# Nanobody design against an EF hand domain-containing protein from Nocardia

Target sequence: MATGHNYEAIFRVYDTDDSGYLDRDELAAMLREFGATTGTDQFMTDLDLDRNGKLTYSEFAKLCDHLFTSEK

Starting nanobody: EVKLVESGGGLVQPGGSLRLSCAASGSSYLPVKMGWYRQTPGKQRDLVADILFRVLTEYGDSVKGRFTISRDNTKNTVYLQMNSLKPEDTAVYYCYGRTFRLESYWGQGTQVTVSS

In silico complex, binder last:
Amino acid sequence: MATGHNYEAIFRVYDTDDSGYLDRDELAAMLREFGATTGTDQFMTDLDLDRNGKLTYSEFAKLCDHLFTSEK
Amino acid sequence: EVKLVESGGGLVQPGGSLRLSCAASGSSYLPVKMGWYRQTPGKQRDLVADILFRVLTEYGDSVKGRFTISRDNTKNTVYLQMNSLKPEDTAVYYCYGRTFRLESYWGQGTQVTVSS
Repeated sequence: MATGHNYEAIFRVYDTDDSGYLDRDELAAMLREFGATTGTDQFMTDLDLDRNGKLTYSEFAKLCDHLFTSEK
Repeated sequence: EVKLVESGGGLVQPGGSLRLSCAASGSSYLPVKMGWYRQTPGKQRDLVADILFRVLTEYGDSVKGRFTISRDNTKNTVYLQMNSLKPEDTAVYYCYGRTFRLESYWGQGTQVTVSS
């Protein structure tokens, strides 16, 4: 279950209200910071968010693992 | 698509410093992971440093403590500050980027030569 990386520092930058979740607005703001003005809805769909539209640390960590590990 | 353009390479004496820059441009997607790899002739590209979401950094063992990666999202540019340079740091340095859709892009490379 434990990953080789600690993504908590990233999560805390974007969980600005300390809710323990990244909501759709926080995720959209994060992606806009990196120039993503389209594809945000598809990105949220690909994350398979729960019914609340919120992303837990565990789900966020899975995304980060894909970004780090896909070039072996 | 995304274009990565490196600059800042050159010739420097051992113990010296250089700062590499990599500017990202494109229509609507910019990389969330950016970094630097280096390559000497006949060898594979090796990780030098990368940065995810401006926050989480990773360094190759041989450069820890000497190199620092940072990113300025207002310029869509990642920087590599290289201090205490050694002859073994001589290589072509390639900028690397990956978007949130897992699309990977490479720059053309910039030569860094550390020699007296």

Every structure and binding change here comes from computational prediction, and none has been measured at the bench.

## The binder's loops

Step 1 makes F53Y and V55A in the binder's CDR2 (numbering runs sequentially along each chain), and the variant is predicted to bind worse than the start. Neither design settles into a reliable pose, so contacts cannot explain the difference.

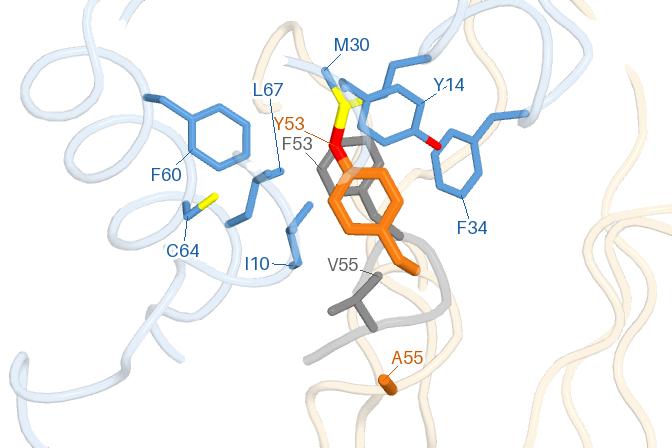
F53Y and V55A near target Ile10, Met30 and Phe34, with old side chains gray, new ones orange and target residues blue. The close-ups each come from a single predicted structure, whose polar contacts are dashed; the text counts only contacts that most of the models share.

Step 2 combines S28I in CDR1, F53Y in CDR2 and R101Y in CDR3, and comes out behind in the prediction. The pose remains uncertain. F53Y appears in both steps but never alone, so it cannot be singled out.

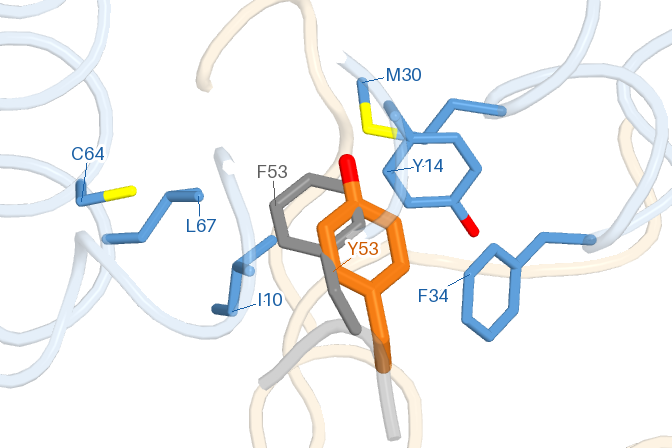
F53Y with target Ile10, Tyr14, Met30 and Phe34.

Step 3 pairs S28T with V32R in CDR1, and predicted binding is weaker. Again there is no dependable placement to interpret, and the start remains the running best.

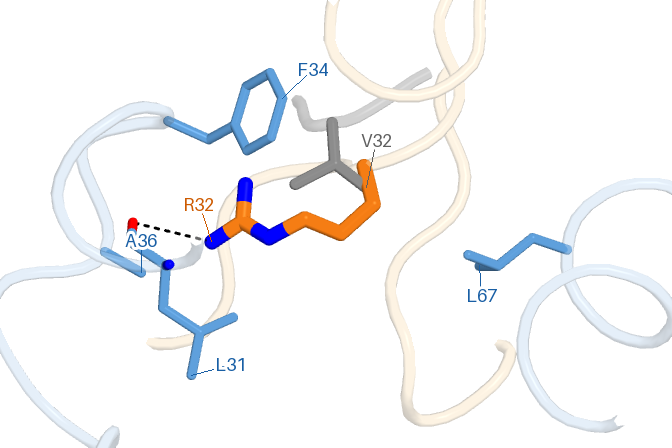
V32R with target Leu31, Phe34, Ala36 and Leu67.

Step 4 makes S28G alone, and the modelled interaction gets stronger. A defined pose emerges, in which the backbone of binder Gly28 hydrogen-bonds to Thr37 in a target loop, including a main-chain pairing. Glycine has no side chain and unusual backbone freedom, which may let the two loops meet closely. This design becomes the running best.

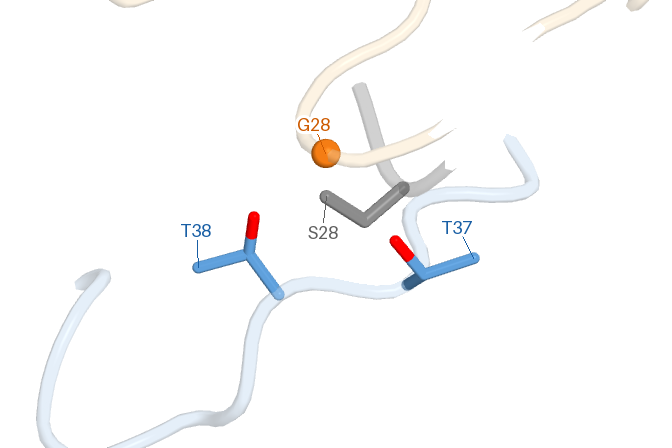
S28G beside target Thr37 and Thr38, with the old binder superimposed on the new pose.

## The target helices around Leu31 and Leu67

Step 5 introduces Y29M in CDR1 with R98K and L102W in CDR3, and is predicted to bind worse. Binder Tyr29 lay against target Leu31, Thr38, Phe43 and Asp46, hydrogen-bonding to the last; methionine reaches only Ala36. Gly28 also loses its bonds to Thr37.

In CDR3, Lys98 keeps Arg98's hydrogen bond to the target's His66 backbone, drops those to Leu67 and Thr69, and gains a salt bridge with Glu71. Trp102 adds contact with target Leu63. The CDR1 losses may outweigh these gains, though the mutations are not separated here.

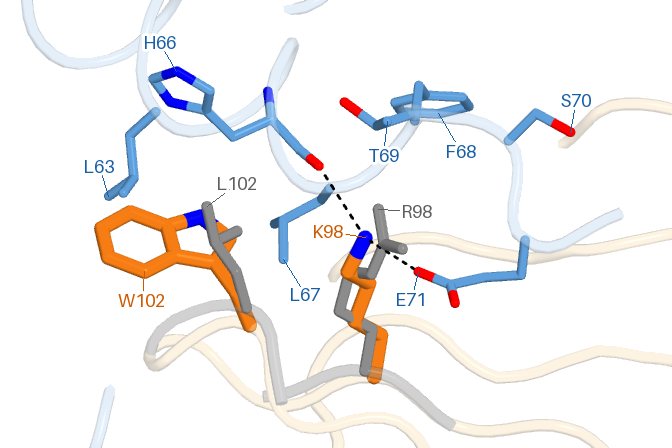
R98K and L102W with target Leu63, His66, Leu67 and Glu71.

With E58N in CDR2, step 6 comes out behind in the prediction. Binder Glu58 rested against target Phe68, whereas the variant cannot be placed with confidence. The shorter, uncharged asparagine may lack the reach or charge that suits this spot.

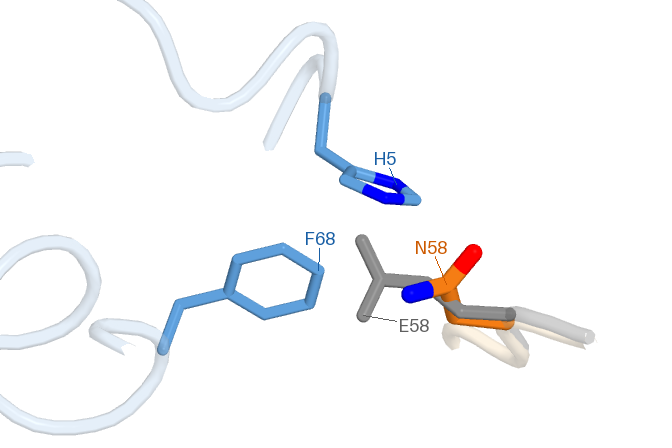
E58N with target His5 and Phe68.

Step 7 tests Y29M by itself, and predicted binding is weaker. Methionine touches target Leu31 and Ala36 but gives up Thr38, Phe43 and Asp46, and it has no hydroxyl to bond with the aspartate. Binder Gly28 again releases Thr37, while binder Leu30 pairs its backbone with target Phe34. In this version of CDR1, the tyrosine appears to hold the loop in position.

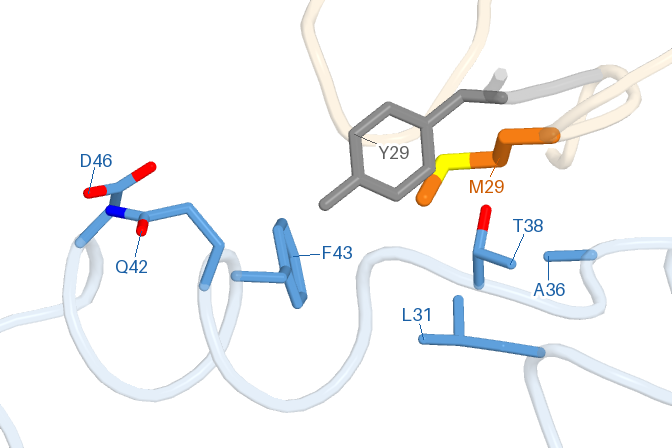
Y29M with target Leu31, Ala36, Phe43 and Asp46.

Step 8 makes V32H in CDR1, and the modelled interaction gets much weaker. Binder Val32 sat against target Phe34 and Leu67; with histidine, the pose becomes unreliable. A larger, polar ring probably fits poorly between these hydrophobic side chains.

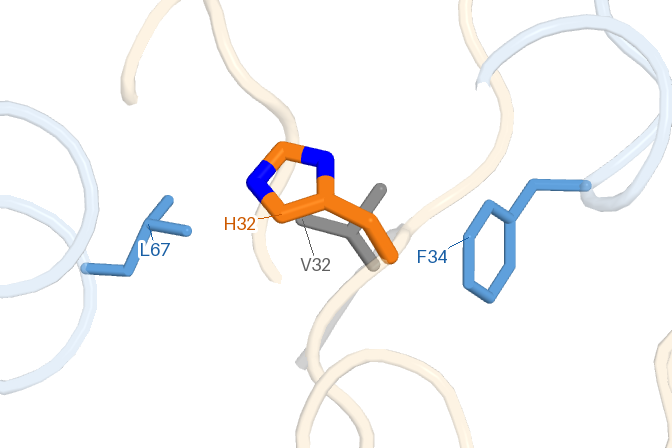
V32H with target Phe34 and Leu67.

Step 9 joins E58N and L102W, and is predicted to bind far worse. Binder Glu58 had touched target Phe68, and Leu102 had touched His66 and Leu67, but no trustworthy pose survives. The drop exceeds that of E58N alone, suggesting that tryptophan adds a cost in this setting. The running best still carries only S28G.

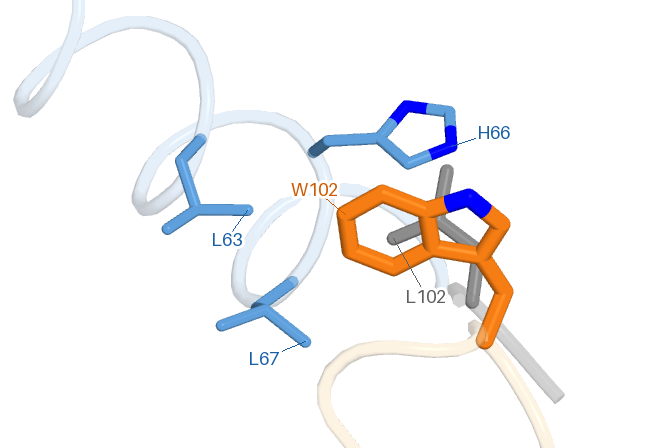
L102W with target Leu63, His66 and Leu67.

## The Phe34–Thr38 stretch and the target's tail

Step 10 combines Y29M and L30G in CDR1 with R54L in CDR2, and comes out ahead in the prediction. Binder Met29 lacks the tyrosine's bond to Asp46, but now lies against target Leu31, Gly39 and Phe43 and pairs its backbone with Thr38. Gly28 gains a backbone bond to Thr38 too. Where binder Leu30 leaned on target Gly35, glycine only grazes Phe34, Gly35 and Ala36.

Binder position 54 trades a salt bridge with target Glu33 for hydrophobic contact with Phe34. Since Y29M alone was unfavorable, its company evidently matters. Gly30 may let CDR1 settle along the target loop, but its share cannot be separated from that of Leu54. All three mutations enter the running best.

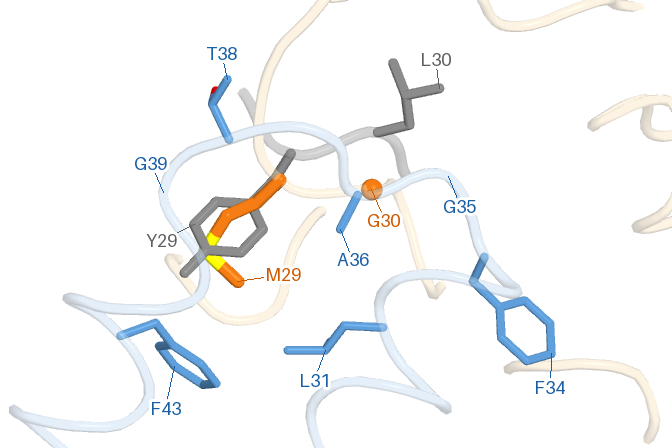
Y29M and L30G with target Leu31, Phe34, Thr38, Gly39 and Phe43.

For step 11, which makes E58N, R98K and L102W, predicted binding is weaker. Binder Asn58 makes no lasting contact, giving up target Phe68. Lys98 hydrogen-bonds to target Ser70 instead of Thr69 and lacks the salt bridge that Arg98 now makes with Glu71. Trp102 again reaches Leu63. The decline is consistent with the earlier E58N results, although any of the three could contribute.

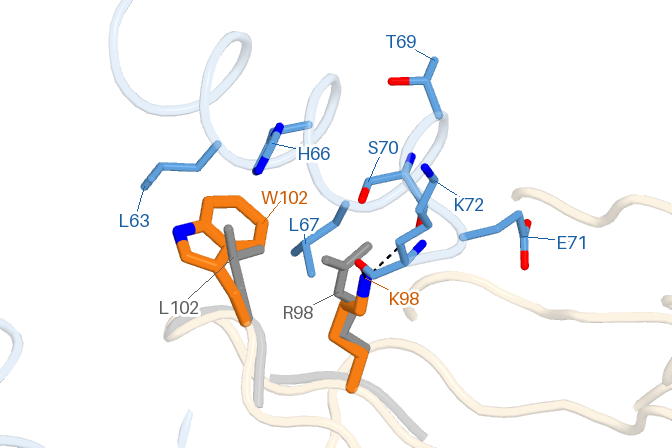
R98K and L102W with target Leu63, Leu67, Thr69, Ser70 and Glu71.

Step 12 makes G26S in CDR1, and the modelled interaction gets weaker. Binder Gly26 only brushed target Thr37, and serine adds just a light touch on Gly35. Nearby, Gly28 loses its hydrogen bonds to Thr38, so serine may restrict the shape the loop needs.

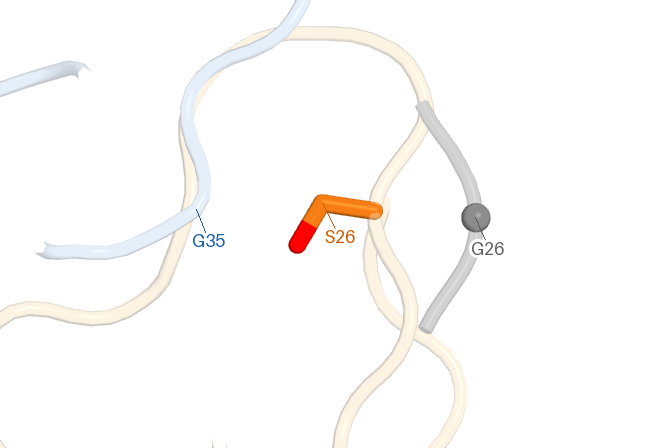
G26S beside target Gly35.

Step 13 pairs K33L in CDR1 with R98K in CDR3, and is predicted to bind better. Binder Leu33 gives up the lysine's hydrogen bond to the target's Leu67 backbone but keeps contact with Leu67 and Phe68, plausibly sparing a charge beside two hydrophobic residues.

Lys98 exchanges the Thr69 bonds and Glu71 salt bridge for hydrogen bonds to Ser70 and the Glu71 backbone in the target's tail. Binder Glu58 also gains a hydrogen bond to target His5, and Tyr96 meets Lys72. Neither mutation is tested alone, and both are carried into the running best.

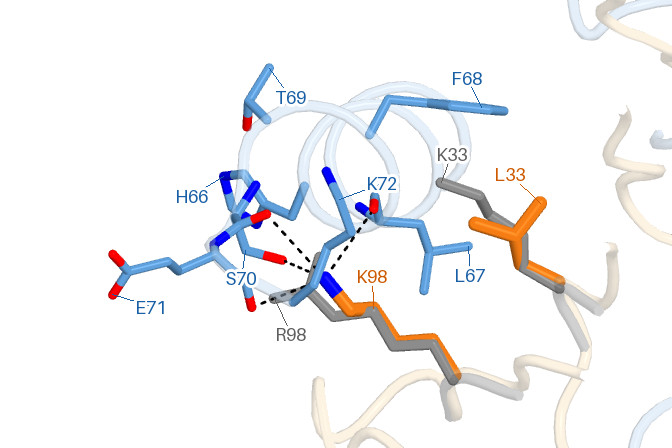
R98K and K33L with target Leu67, Phe68, Ser70 and Glu71.

## The hydrophobic patch and its rim

Step 14 makes D50Y and L54V in CDR2, and comes out far behind in the prediction. Binder Tyr50 presses against target Phe68, which Asp50 scarcely reached, and Val54 retains the contact with Phe34. However, binder Leu56 loses target Tyr7 and Phe68, and framework Tyr37 loses target Lys72. The new ring may crowd out Leu56, though the shorter valine could also matter.

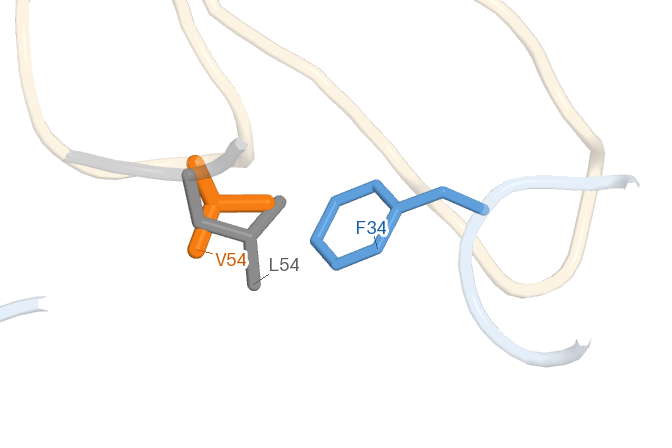
L54V beside target Phe34.

With G30K in CDR1, step 15 is predicted to bind much worse. Binder Lys30 lies against target Phe34 and pairs with its backbone, a closer engagement than the glycine's. Yet Gly28 loses backbone bonds to Thr37 and Thr38. Position 30 also paired with Phe34 in steps 5 and 7, as the Thr37 bonds disappeared, suggesting a competing and less favorable loop arrangement.

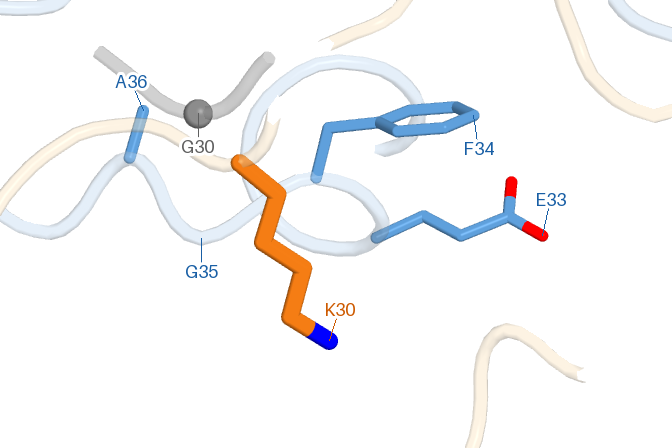
G30K with target Glu33, Phe34, Gly35 and Ala36.

Step 16 makes F100Y in CDR3, and predicted binding is far weaker. Binder Phe100 nestled among target Leu31, Phe43, Leu63, Cys64 and Leu67. Tyrosine keeps only Phe43 of these, hydrogen-bonding to its backbone and to Asp46, while Gly28 loses bonds to Thr37 and Thr38. The hydroxyl probably draws the ring out of its hydrophobic pocket toward polar partners.

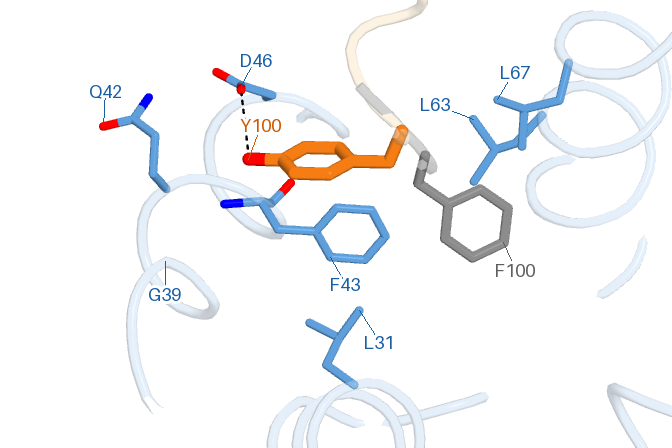
F100Y with target Leu31, Phe43, Asp46, Leu63 and Leu67.

## What this target wants

The best design overall comes from step 13 and carries S28G, Y29M, L30G, K33L, R54L and R98K. It is predicted to bind far better than the start, with moderate confidence in the modelled interface.

Final nanobody: EVKLVESGGGLVQPGGSLRLSCAASGSGMGPVLMGWYRQTPGKQRDLVADILFLVLTEYGDSVKGRFTISRDNTKNTVYLQMNSLKPEDTAVYYCYGKTFRLESYWGQGTQVTVSS

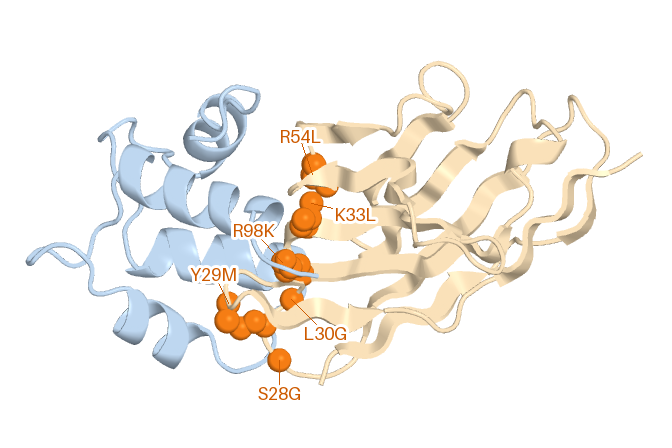
The final complex, with the target pale blue, the binder pale orange and side chains that differ from the start as orange spheres.

The predictions favor hydrophobic side chains against the target's helices. Binder Phe100 fills the pocket between target Leu31, Phe43, Leu63, Cys64 and Leu67, while binder Val32, Leu33 and Leu102 also cover Leu67. In CDR2, Leu52 through Leu56 spread across target Tyr7, Ile10, Met30, Phe34 and Phe68.

At the target's Thr37–Thr38 loop, the predictions favor backbone pairing, with glycine at binder positions 26, 28 and 30. Met29 is favored only in the design that also has Gly30 and Leu54. Long, charged side chains suit the rim: binder Glu58 meets target His5, Lys98 meets Ser70 and Glu71, and Arg101 forms a salt bridge with Asp46.

The predictions argue against polar rings at binder positions 32 and 100, asparagine at 58, and the D50Y and L54V pair. They also disfavor new contacts that come at the cost of Gly28's backbone hydrogen bonds.